User: The target is the BRCT domain of DNA polymerase lambda from Arabidopsis thaliana.

Target sequence: DPEGMFAGMVVFMVEIGVQRRRLQIWKQKLVQMGAVIEEDRVTKKVTHVLAMNLEALLHKFGKERLSHFTARLMLYQWLEDSLTSGEKANEDLYVL

Starting minibinder: MLVKTKRVDVDMTRVKPELARRRLVNFLKRFARLNKAEYTATGDNDQISLVTRADDAEFIYDYLQKQFGRLVKATLTDAGEAEAN

The predicted pose of the binder on its target:
Amino acid sequence: DPEGMFAGMVVFMVEIGVQRRRLQIWKQKLVQMGAVIEEDRVTKKVTHVLAMNLEALLHKFGKERLSHFTARLMLYQWLEDSLTSGEKANEDLYVL
Amino acid sequence: MLVKTKRVDVDMTRVKPELARRRLVNFLKRFARLNKAEYTATGDNDQISLVTRADDAEFIYDYLQKQFGRLVKATLTDAGEAEAN
């Protein structure tokens, strides 16, 4: 069920290495399917952080900040595969 | 100057699908390089060891436990001292 597929998720999107148009499309799809987008910073309410790769995470946040996050750190490929299949992909296969 | 080092041992035996194993092995090799860790593997990648400065090793361990703890078992042990690179 594509509607509500991302319900309950609070998502921070790391922009490094992502085309602006692609980021906007992904953001729209996430919101459309029930996610809340956190745009400012990774707070305790954030459940997922999406990024292109480990380098992007390290560049954006650094080791110190990353060590304190409780959110799942995920590849954008998880989102793309979920959208393509119409079902939420298994997160464990896309962790960073 | 000598610095303290630690070893992170990663048990891969529960990672069964070949593509999942390959992805995780490649990730661990890249992760080691970015943290200047010595990477070794035995048992056809069933056991992987990363050795580096204690603070980097602690970061690697904490990261693996948080992000990959459902897939792998990681342990952290002291590994003596080494020359700073």

Model: All structures and outcomes here are computed predictions, with no binding measurements behind them.

User: The first mutation is R23M, in the binder's first helix. The starting design has no reliable pose, so Arg23 has no assignable contacts. Any binding penalty?

Model: Yes, a predicted penalty. This variant cannot be placed reliably either, so contacts offer no explanation. The starting design remains the template.

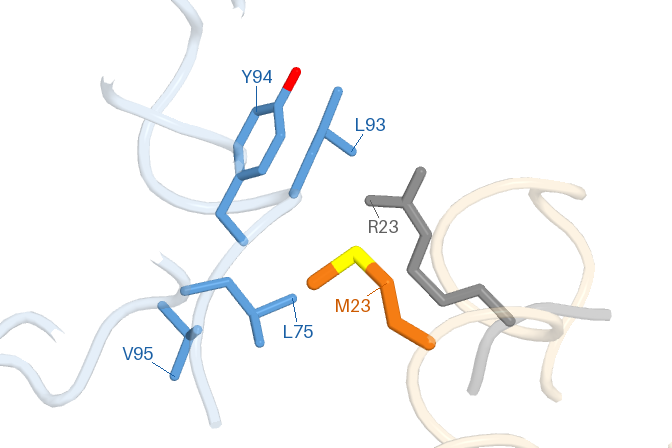
R23M near target Leu75, Leu93, Tyr94 and Val95, with the old side chain gray, the new one orange and target residues blue. Here and below, any dashes link polar atoms that lie close in one sampled model; only those that persist from model to model count as bonds in the text.

User: Arg30, on the same helix, also lacks defined contacts. If R30E were built, would it be predicted to beat the template at binding?

Model: Most likely, yes, and it becomes the template. The binder now has a credible pose. Its Glu30 lies near the target's Glu55, however, and like charges should repel, so that contact doesn't explain the gain.

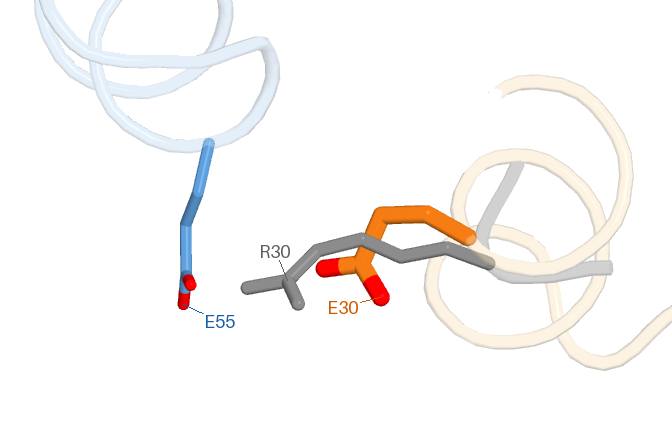
R30E beside target Glu55.

User: Binder Arg23 now hydrogen-bonds to the target's Leu93 backbone and rests against Tyr94. Judge R23V: does binding drop?

Model: Yes, predicted binding drops sharply, and the pose becomes uncertain. Valine's side chain cannot hydrogen-bond and its branching suits helices poorly, either of which may contribute.

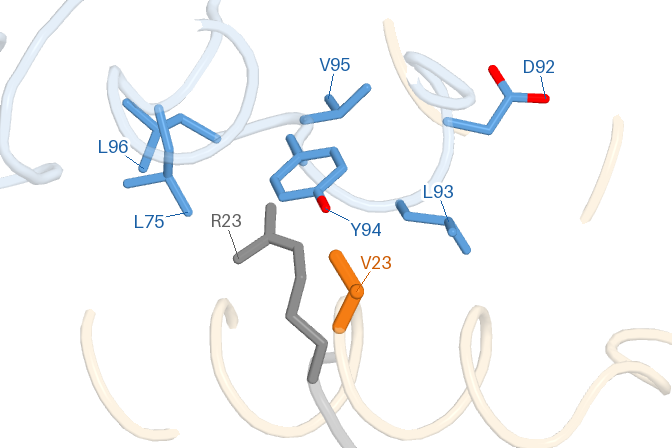
R23V among target Leu75, Asp92, Leu93, Tyr94, Val95 and Leu96.

User: What happens to binding with R23K, which keeps the positive charge beside target Leu93 and Tyr94?

Model: It is predicted to go down steeply, with no dependable pose. Charge alone seems insufficient: lysine's amine may not reproduce the hydrogen-bonding geometry of arginine's flat guanidinium group.

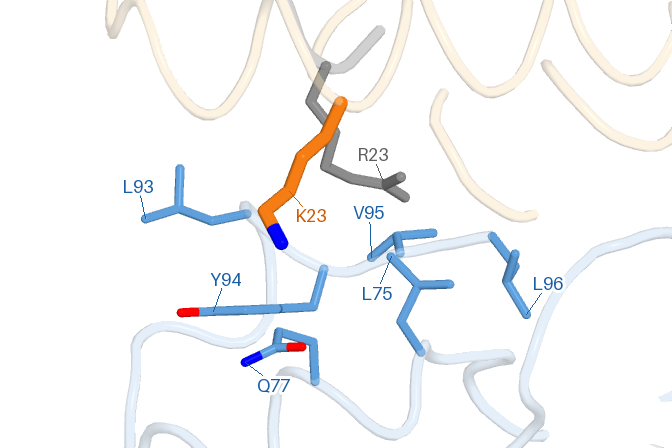
R23K with target Leu75, Gln77 and Leu93 through Leu96.

User: In the binder's second helix, Gln67 hydrogen-bonds to the backbone of target Ala71 and Leu73 and packs against Leu73. Gain, loss or no change from Q67Y?

Model: A large predicted loss. The binder no longer docks convincingly, perhaps because a bulky ring cannot replace an amide that pairs with exposed backbone.

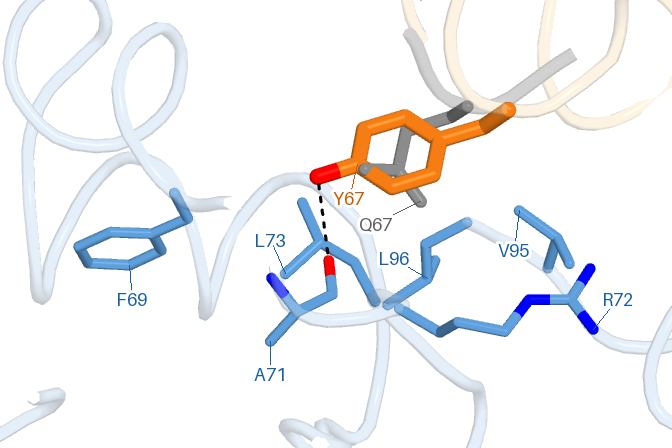
Q67Y near target Phe69, Ala71, Arg72, Leu73, Val95 and Leu96.

User: Any binding penalty from R23Q, which puts a neutral amide where arginine meets target Leu93 and Tyr94?

Model: Yes, a heavy one is predicted, and no clear pose emerges. Glutamine can donate hydrogen bonds, so that ability alone is apparently not enough.

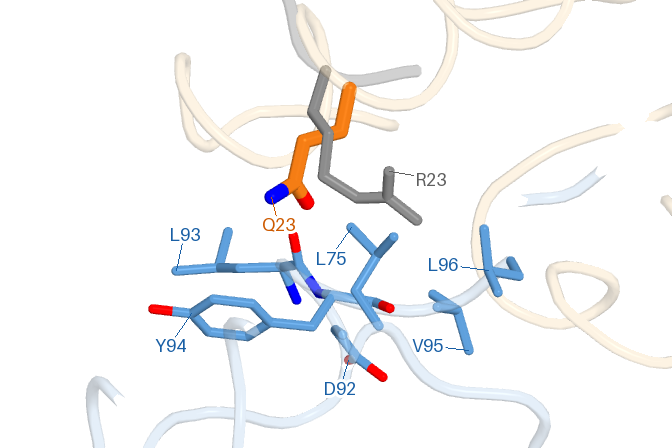
R23Q overlaid on the template's pose, with target Leu75 and Asp92 through Leu96.

User: Asp56, in the binder's second helix, forms a salt bridge with target Lys63. Would D56G, if built, be predicted to beat the template at binding?

Model: Probably not; it is expected to fall short, and its placement is uncertain. Glycine removes the charge pairing and may also loosen the helix.

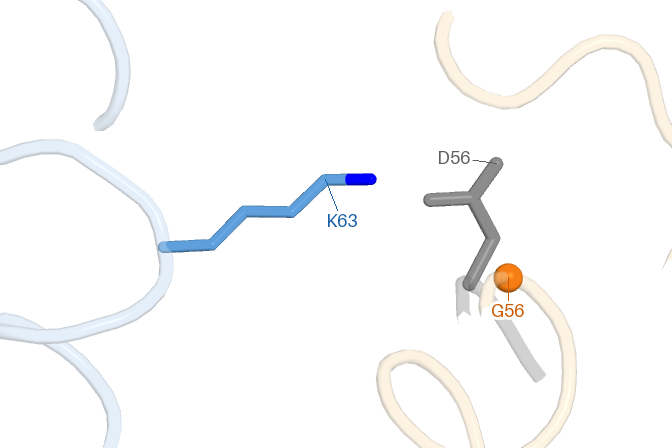
D56G beside target Lys63.

User: Judge R23W, which swaps the arginine at target Leu93 and Tyr94 for a large aromatic residue. Does binding drop?

Model: Yes, it is expected to drop a long way, leaving no trustworthy pose. Tryptophan may be too bulky and rigid to reach the backbone as arginine does.

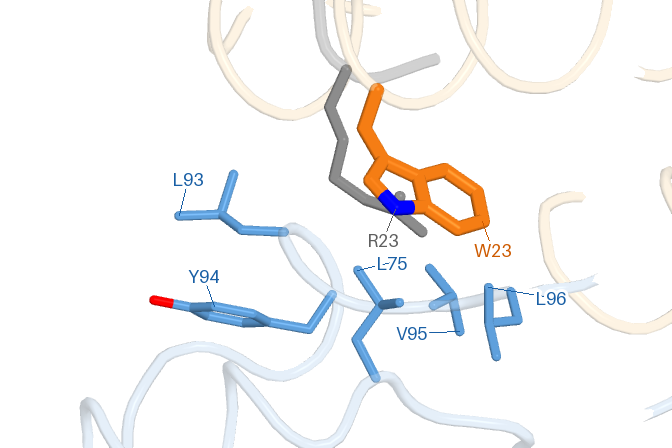
R23W superimposed on the template's pose, with target Leu75 and Leu93 through Leu96.

User: R23N replaces that same arginine with a short amide. What happens to binding?

Model: It is predicted to go up substantially, and this becomes the template. Binder Asn23 keeps the hydrogen bond to the target's Leu93 backbone and packs against Leu75 instead of Tyr94. Binder Leu19 now meets target Leu93 and Tyr94, and binder Ala20 meets Leu93, although binder Gln67 loses its bond to target Ala71. A short hydrogen-bond donor plausibly lets the helix settle closer, whereas the longer glutamine may misplace its amide.

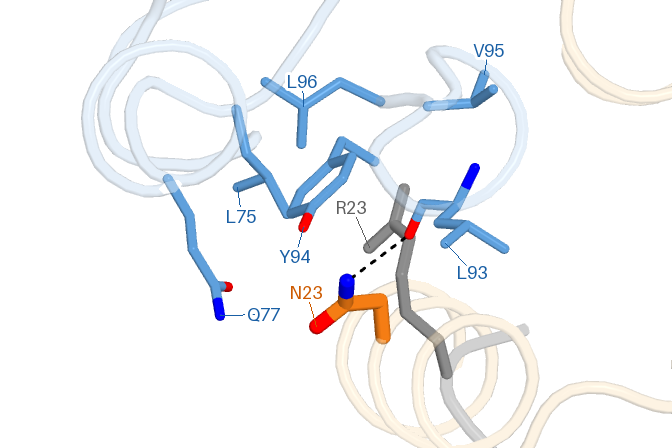
R23N among target Leu75, Gln77 and Leu93 through Leu96.

User: Binder Gln67 still lies against target Leu73. Gain, loss or no change from Q67L?

Model: A large computed loss, without a reliable pose. Leucine is hydrophobic enough to pack there, so this result and tyrosine's suggest that glutamine's shape or polar tip matters.

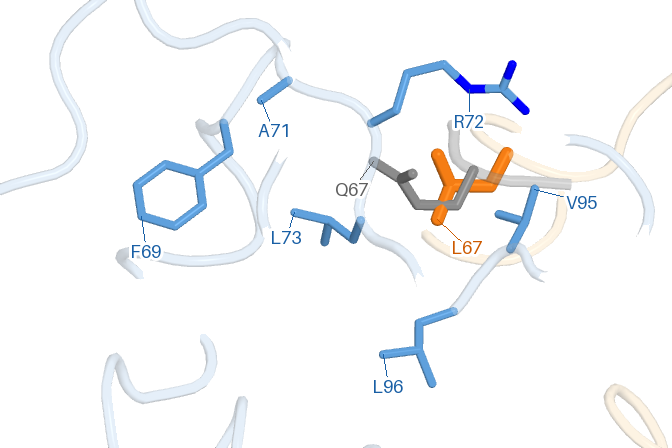
Q67L near target Phe69, Ala71, Arg72, Leu73, Val95 and Leu96.

User: Leu71, in a binder loop, touches target Asp92. Any binding penalty from L71F?

Model: None predicted, and no bonus either. The ring touches target Asp92 and Val95, and binder Gln67 gains a hydrogen bond to the target's Leu96 backbone. These additions apparently bring little net benefit, and the template keeps Leu71.

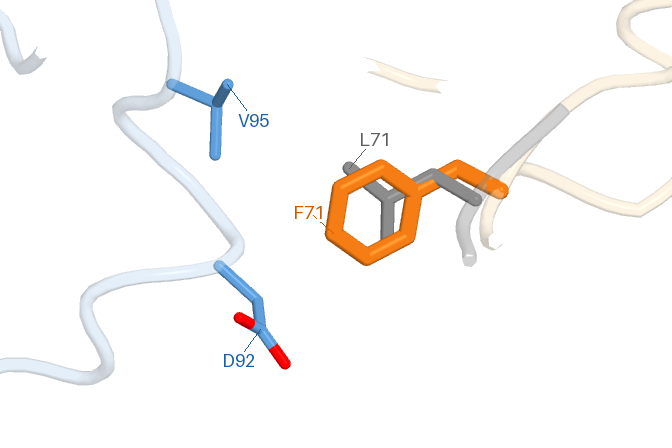
L71F beside target Asp92 and Val95.

User: Binder Asn23 contacts target Leu75 and the Leu93 backbone. Assuming N23E were built, would it be expected to beat the template at binding?

Model: Probably not; it would fall far short, with no settled pose. Glutamate is longer, negatively charged and unable to donate a side-chain hydrogen bond, probably a poor match for this backbone site.

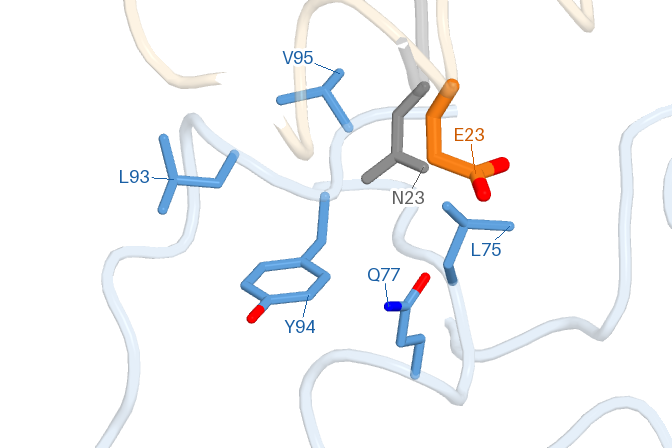
N23E overlaid on the template's pose, with target Leu75, Gln77, Leu93, Tyr94 and Val95.

User: Pro17, in a binder loop, sits against target Leu93. Judge P17L: does binding drop?

Model: Yes, modelled binding drops sharply. Leucine still touches target Leu93, so the contacts don't account for it. Proline's rigidity may help shape the loop leading into the first helix.

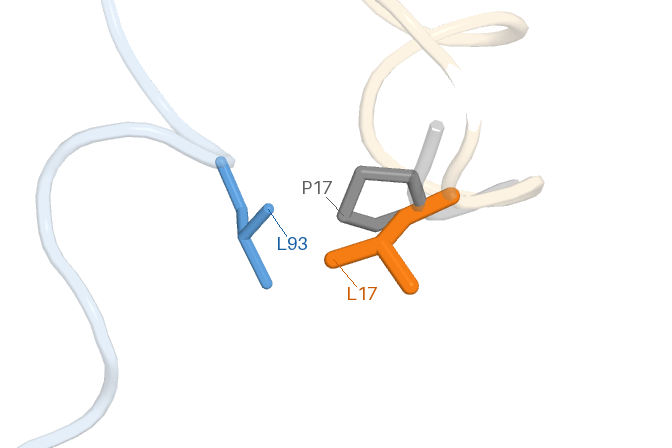
P17L beside target Leu93.

User: Phe27, in the binder's first helix, packs against target Leu54 and Leu96. What happens to binding with F27L?

Model: It is expected to go up, and the mutation joins the template. Leucine keeps the contact with target Leu96 but gives up Leu54, which binder Tyr63 picks up. Binder Gln67 also gains a hydrogen bond to the target's Leu96 backbone. A smaller hydrophobic residue may let its neighbours fit better.

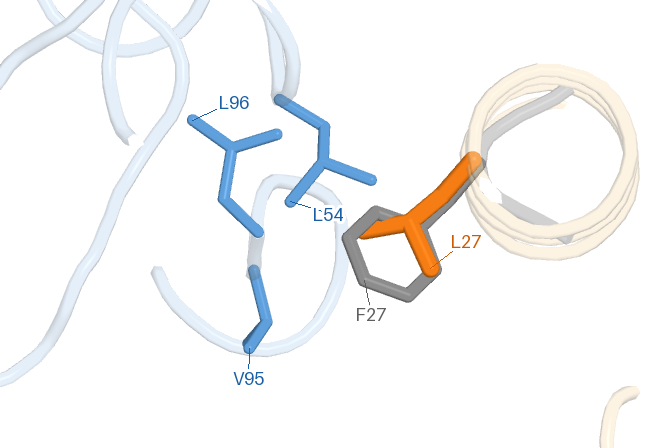
F27L with target Leu54, Val95 and Leu96.

User: Phe68, in the binder's second helix, lies against target Val95 and Leu96. Gain, loss or no change from F68A?

Model: A predicted gain, so it is carried forward. Alanine only grazes target Val95, but binder Leu27 now reaches target Leu54, and binder Gln67 shifts its hydrogen bonding from the target's Leu96 backbone to that of Ala71 and Leu73. Removing the ring seems to let the helices seat better.

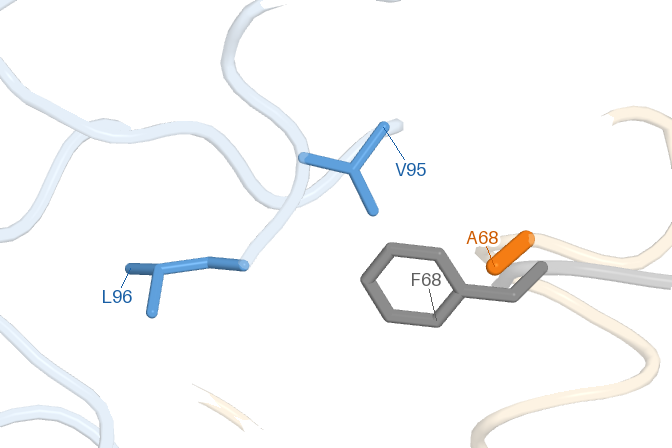
F68A beside target Val95 and Leu96.

User: Leu19, in the binder's first helix, touches target Leu93 and Tyr94. Any binding penalty from L19M?

Model: None expected, and no bonus either. Methionine keeps target Tyr94 but loses Leu93, which suggests some tolerance in hydrophobic shape here. The template retains leucine.

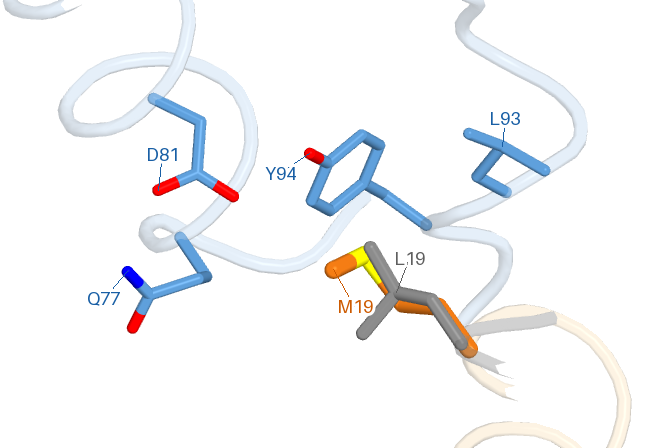
L19M near target Gln77, Asp81, Leu93 and Tyr94.

User: Which variant is best overall?

Model: R23N+F27L+R30E+F68A, which has a confidently modelled interface and is predicted to bind far better than the starting design.

Its sequence: MLVKTKRVDVDMTRVKPELARRNLVNLLKEFARLNKAEYTATGDNDQISLVTRADDAEFIYDYLQKQAGRLVKATLTDAGEAEAN

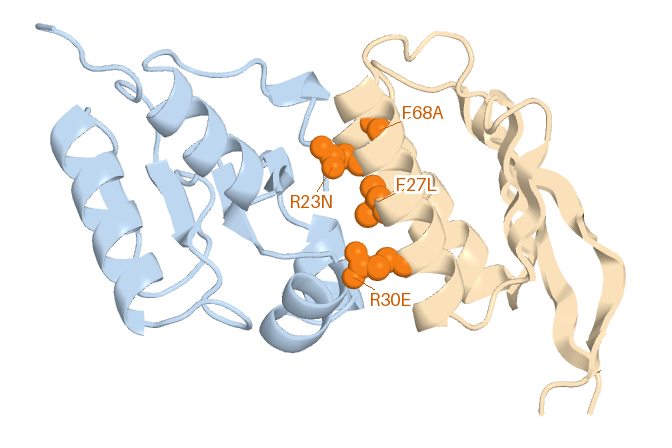
The whole final complex, with the target pale blue, the binder pale orange and side chains that differ from the start as orange spheres.

User: What does this target want from a binder?

Model: The predictions favor well-placed polar side chains that bond to its backbone: binder Asn23 to target Leu93, and binder Gln67 to target Ala71 and Leu73. In the final model, binder Glu30 also bonds to the backbone of target Leu54 and Glu55, which may offset the nearby like charge.

Around these, they favor hydrophobic packing without excess bulk. Binder Pro17, Leu19, Ala20 and Leu24 cover the target's Leu93 to Val95 stretch, while binder Leu27, Phe31, Leu34 and Tyr63 gather around target Leu54. Leucine at binder position 27 and alanine at 68 both fare better than phenylalanine. Salt bridges join binder Asp56, Arg33 and Arg70 to target Lys63, Glu55 and Asp92 respectively, though only the first is probed by a variant.

The predictions argue against replacing the binder's Pro17 with leucine, Asp56 with glycine, or Gln67 with leucine or tyrosine. Position 23 appears especially selective: arginine supports a pose, hydrophobic residues, lysine, glutamine and glutamate all fare poorly, and asparagine's short amide is strongly preferred.